# Tuning a minibinder against a DUF386 protein

The surface covered by this binder is a short, continuous stretch of its target, a DUF386 domain-containing protein from Bacillota. It runs from a helix through a loop bearing a tryptophan and a proline, then into a β-strand. All structures and outcomes here were computed, and none was checked by experiment.

Target sequence: MVKGYMDALPQYSQVGIPAECIEKISEYVNSWELAALPCGKYVIDGERIYVSIQEYETKSYGDCRFETHKRYADIQCILQGREQIWVTEQPLLTPDTEYDPKADIRFWKAGKASLLDLHAGELVILLPGEAHKPCVRSGDVGKVKKAVFKIAL

Starting binder, 91 residues: MSPLKIIVEEYDENNNRYRRISADHPDPRYAELARRAVEEFREMVDEDSLEEGEEVFVPFRIDGFLIIIRALRENGGVELEARIRRRIRRR

A model of the two together, with the target as the first chain:
Amino acid sequence: MVKGYMDALPQYSQVGIPAECIEKISEYVNSWELAALPCGKYVIDGERIYVSIQEYETKSYGDCRFETHKRYADIQCILQGREQIWVTEQPLLTPDTEYDPKADIRFWKAGKASLLDLHAGELVILLPGEAHKPCVRSGDVGKVKKAVFKIAL
Amino acid sequence: MSPLKIIVEEYDENNNRYRRISADHPDPRYAELARRAVEEFREMVDEDSLEEGEEVFVPFRIDGFLIIIRALRENGGVELEARIRRRIRRR
């Protein structure tokens, strides 16, 4: 997993996502004001690349869940606000649910994890199998607008 | 054939929404913009591949307008909506 910056997207071509996908996503970020788009799922390249534009209020750590994906890698970009995303290796977590192939998600119970504190303009890259607990408040509860790019690997 | 709904949204320079206007808007330009956007949308998205309840969006920039095409598969059909955003300057 990699923490980085949206304006440096082309620099992350060596992190386990195909370089042509990184190029398409970088071009998309430069072509659209993502924060101004209505929330929803936006198609970029068939089912291979899409972005989910989301808006929500952050929650307490205990009200958020650890998750993993099997088919898609994530590039989670904070567009507005602040969010903590806690990360850990999957073997350090106790299973909570079975894998849902329709949603491409499995949930895990809490374990030891490391904090990533993200502000607007920052991103995290999460490969399949990398456990993360998103949507955690950074200080006070606050509104976050986020773009979650999904890349089928 | 998919039915098309057209929504025109007008915003001031501070991104405050003034109103939403339906497909019966008297300016035929909006119908033409929506038609052009749907043609491009269909080159990118196969409507028949959508599952029941699936909703997808694609943005377009045509003649200075932001046009967002939304497709929703529901009750065995696909509903298309063209949302045309127009920024207006208040005087």

In the starting model, the binder's third strand paired with the target's strand. Binder V45 and V56 lay against target V43, binder E54 formed a salt bridge with target K41, and binder P59 touched target W32 and Y42. Binder R61 rested on target W32 and hydrogen-bonded to the backbone of target S31.

Each variant made one replacement in the binder and was compared with the parent sequence, the best design up to that point.

## F57D

Binder F57, in the third strand, lay against target G40 and Y42 while its backbone hydrogen-bonded to those of target K41 and V43. Replacing it with aspartate appeared to compromise predicted binding severely. No reliable bound arrangement emerged. A likely reason is that a carboxylate is costly to strip of water beside paired strands.

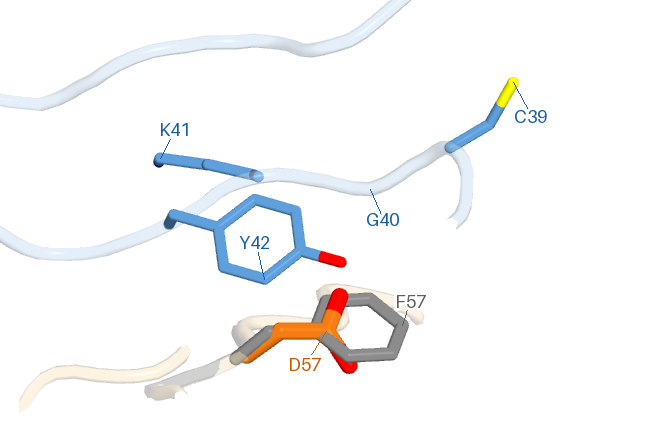
F57D beside target C39, G40, K41 and Y42, with the old side chain in gray, the new one in orange and target residues in blue. In every panel, a dashed line is a polar contact in that particular model; some don't hold up in repeat predictions, and the text doesn't count them.

## I68V

Binder I68, in the fourth strand, rested on target P38 and was shortened to valine. What followed for predicted binding was impairment. Valine still touched P38 and also met target Y42, but binder R85 lost its contact with P38. Isoleucine's extra carbon may give a snugger fit against the loop.

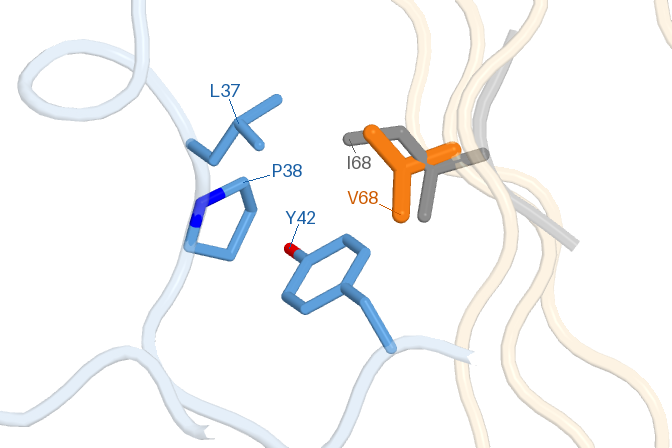
I68V with target L37, P38 and Y42.

## I68R

The same isoleucine on target P38 was next replaced by arginine. This variant was expected to bind far more weakly than the parent sequence, and its placement on the target was uncertain. A long, charged side chain probably suits this compact, nonpolar contact poorly.

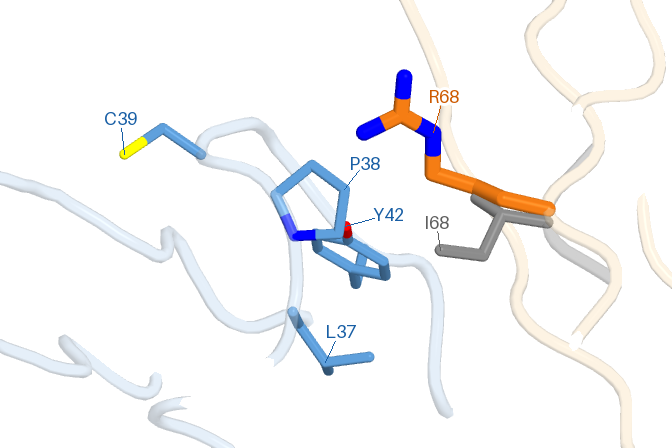
I68R with target L37, P38, C39 and Y42, the two designs superimposed.

## F57N

With asparagine in place of binder F57, whose ring touched target G40 and Y42, the modelled binder ended up binding about as well as before. The parent sequence was retained.

Asparagine preserved the strand pairing and the Y42 contact, and added a hydrogen bond to the backbone of target K41. Binder E55 also bonded to that backbone, and binder R83 reached target P38. These gains may have offset the missing ring. Since asparagine and aspartate are close in size, the comparison points to charge as aspartate's problem.

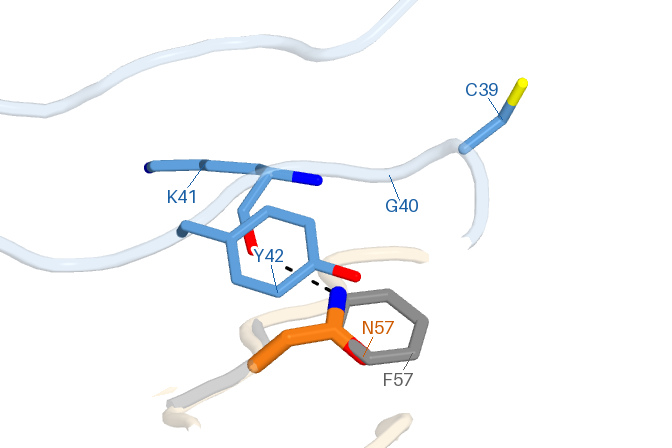
F57N with target C39, G40, K41 and Y42.

## F57E

Glutamate was then substituted for binder F57, on the strand paired with target K41 and V43. It appeared to weaken predicted binding drastically, leaving no dependable model of the complex. The longer side chain fared no better than aspartate, suggesting that this site rejects negative charge despite the neighboring target lysine.

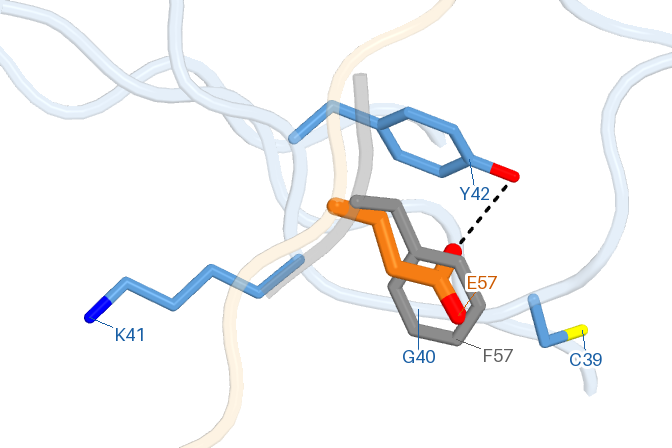
F57E with target C39, G40, K41 and Y42.

## N16G

Binder N16, in the second strand, had no consistent contact with the target and was changed to glycine. The predicted effect was enhanced binding, and N16G joined the parent sequence. Glycine made no consistent contact either, so the interface does not explain the gain. Its backbone freedom might ease the adjacent turn in the binder.

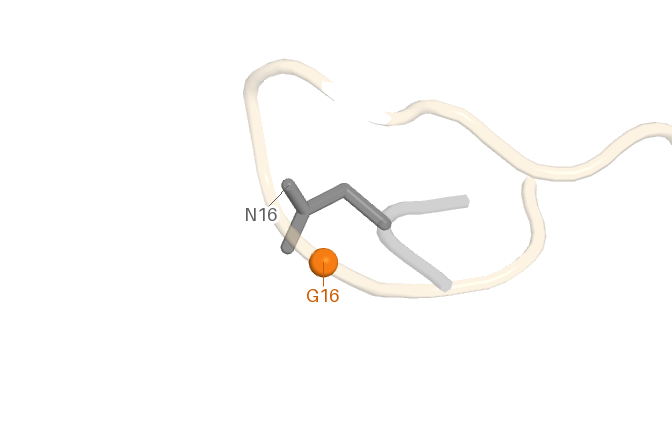
N16G in the superimposed designs, with no target residue near enough to show.

## L66V

Binder L66, in the fourth strand, leaned on target W32 and was replaced by valine. The variant was expected to bind more strongly than its parent, so the parent sequence became N16G/L66V.

Valine kept the W32 contact, and binder R89 came to rest against target E33. β-branched residues favor strands, so valine may steady the sheet while still offering the tryptophan a nonpolar surface.

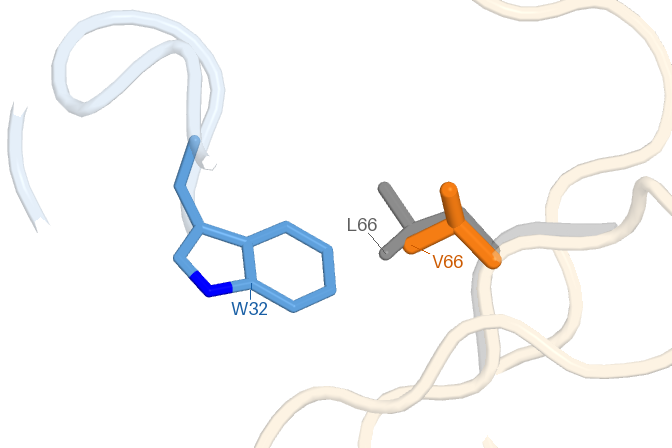
L66V with target W32.

## R85Q

Binder R85, in the fifth strand, hydrogen-bonded to the backbone of target A36. With glutamine there, the binder ended up binding worse in the prediction. Glutamine only grazed target A36 and P38, and binder R89 slipped off target E33. The shorter side chain probably could not reach the backbone carbonyl.

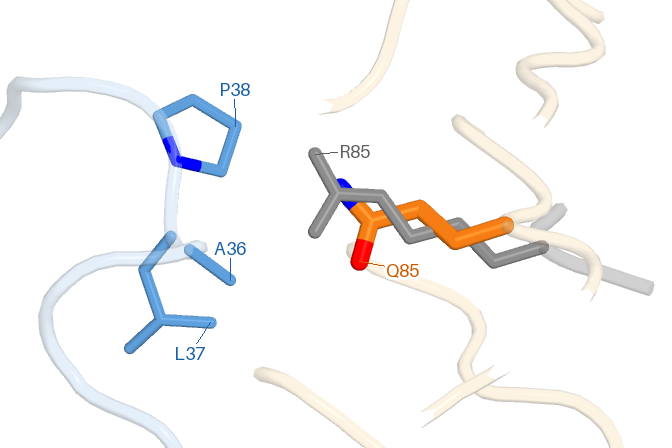
R85Q with target A36, L37 and P38.

## A23I

Binder A23, a loop residue without a regular target contact, was replaced by isoleucine. The change appeared neutral for predicted binding and was not kept. Isoleucine likewise found no target partner. Binder R89 stopped resting on target E33, a hint that this contact mattered little.

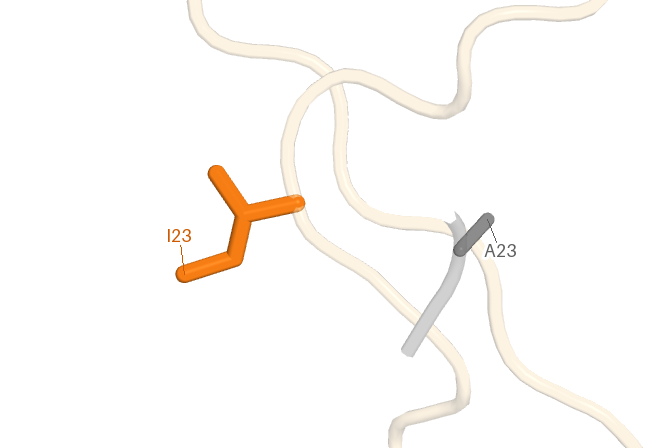
A23I in the superimposed designs, with no target residue in drawing range.

## S2P

Binder S2, in the N-terminal loop and clear of the target, was changed to proline. There was no net effect on computed binding, and serine stayed. Proline also remained off the interface. Binder F57 lost a side-chain contact with target K41 that it made in the parent sequence, apparently at little cost.

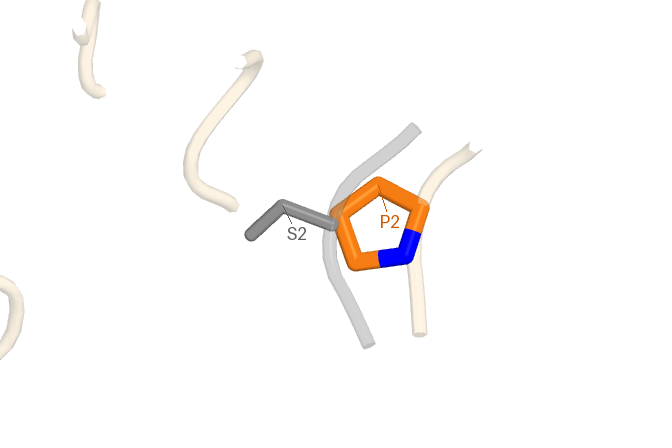
S2P, with no target residue nearby to draw.

## E40L

Binder E40, in the first helix, had no lasting contact with the target and was replaced by leucine. Binding was expected to be on par with the parent sequence, which was left unchanged. Leucine did not engage the target, so its nonpolar surface presumably had nothing to offer there. The contact of binder R89 with target E33 again disappeared.

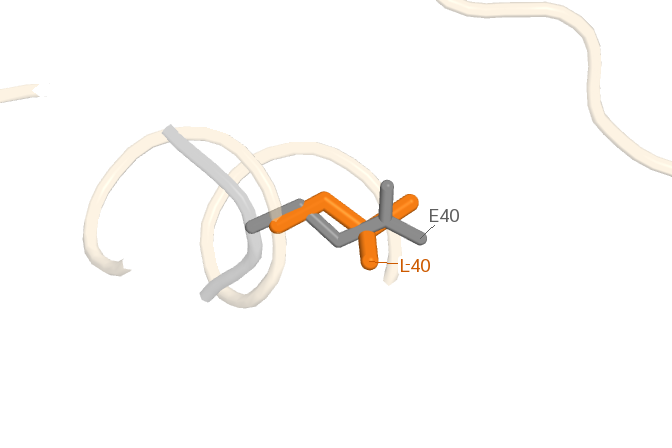
E40L, with no target residue close enough to show.

## I68Y

With tyrosine replacing binder I68 against target P38, the modelled binder ended up binding much worse. Tyrosine touched target L37, P38 and Y42, and binder R85 picked up P38. However, binder F57, R83 and R89 lost their packing against target K41, P38 and E33, respectively.

The bulky ring may have pushed its neighbors out of place. Together with valine and arginine, this suggests a site sized for a medium aliphatic side chain, where touching more target residues need not mean a better fit.

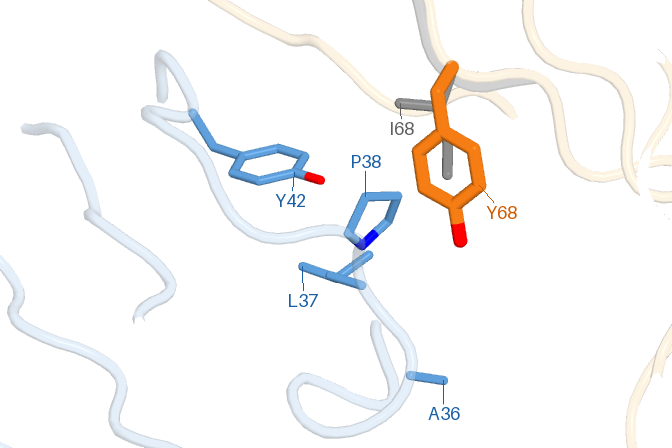
I68Y with target A36, L37, P38 and Y42.

## R85K

Binder R85, the hydrogen-bond donor to the backbone of target A36, was replaced by lysine. This appeared to compromise predicted binding. Lysine merely brushed A36, while binder R83 left target P38 and binder R89 lost both its packing and its salt bridge with target E33.

Positive charge alone was evidently insufficient. As neither lysine nor glutamine kept the hydrogen bond, the position probably depends on the reach and geometry of arginine's guanidinium group.

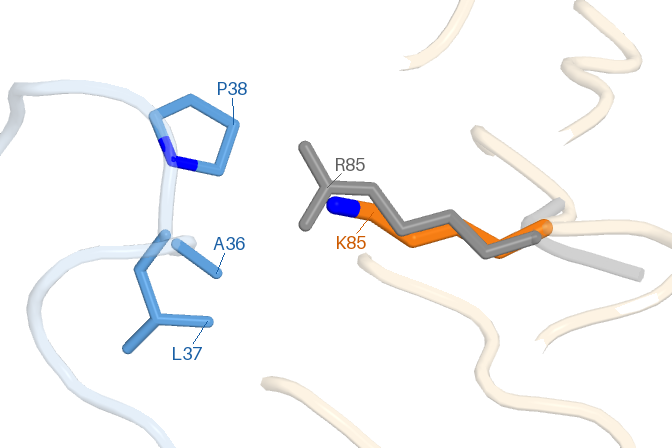
R85K with target A36, L37 and P38.

## F57Y

Binder F57, which in this parent sequence touched target G40, K41 and Y42, gained a hydroxyl by replacement with tyrosine. The result was an impairment of predicted binding. Tyrosine kept the same packing and backbone hydrogen bonds, so the contacts do not account for the decline. Its hydroxyl may have lacked a partner, whereas asparagine's shorter polar side chain had apparently found one.

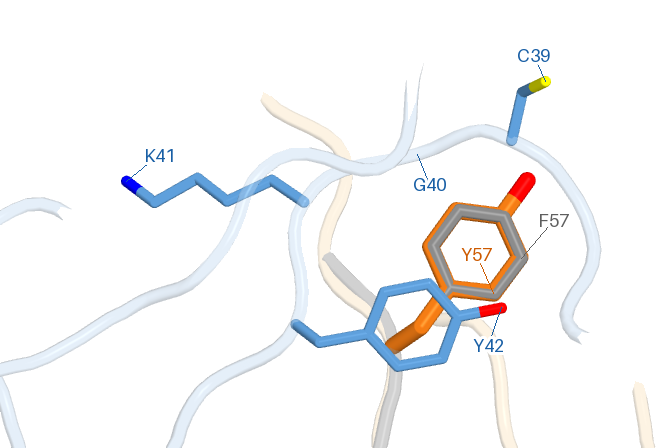
F57Y with target C39, G40, K41 and Y42.

## R89N

Binder R89, in the C-terminal loop, lay against target E33 and formed a salt bridge with it. The asparagine variant was expected to bind about as well as the parent sequence and was not adopted. Asparagine had no stable target contact. A salt bridge from a flexible tail, probably exposed to water, seems to have contributed little.

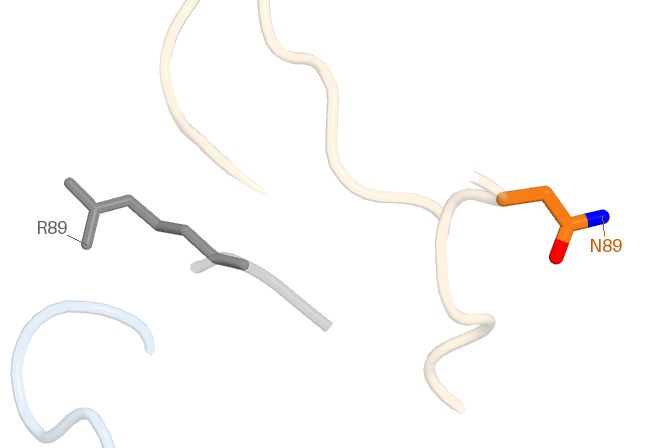
R89N in the superimposed designs, with no target residue near enough to draw.

## What the predictions favor on this surface

The best design was N16G/L66V. It had a confidently modelled interface and was predicted to bind far better than the starting binder.

Final sequence: MSPLKIIVEEYDENNGRYRRISADHPDPRYAELARRAVEEFREMVDEDSLEEGEEVFVPFRIDGFVIIIRALRENGGVELEARIRRRIRRR

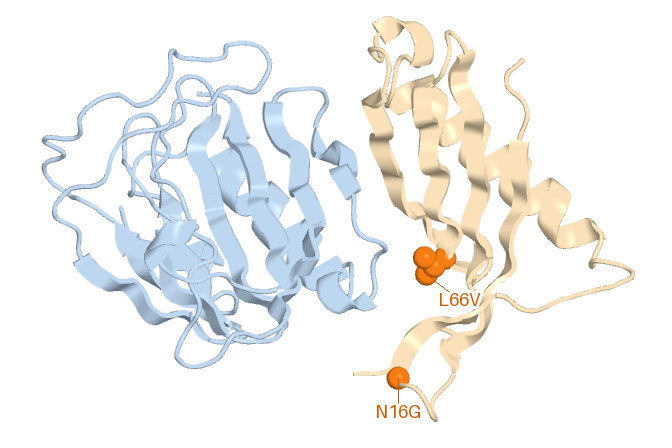
The whole final complex, with the target in pale blue, the binder in pale orange and side chains that differ from the start as orange spheres.

The predictions favor a binder strand that pairs with the backbone of target K41 and V43. At binder position 57, phenylalanine served well and asparagine matched it in the starting design. Tyrosine was less favorable, and acidic residues are the ones most to avoid. Binder V45, E54, V56, P59 and R61 supported the interface in both the starting and final models, though no replacement tested them.

Along the target's loop, the models favor closely fitted nonpolar side chains: valine over leucine at binder position 66 against target W32, and isoleucine at position 68 against target P38. Shortening the latter was unfavorable, and arginine or tyrosine much more so. Binder position 85 called for arginine, rather than glutamine or lysine, to bond with the backbone of target A36.

The salt bridge from binder R89 to target E33 appeared dispensable. Away from the interface, the replacements at binder positions 2, 23 and 40 made no appreciable difference, while the predictions favored glycine at position 16.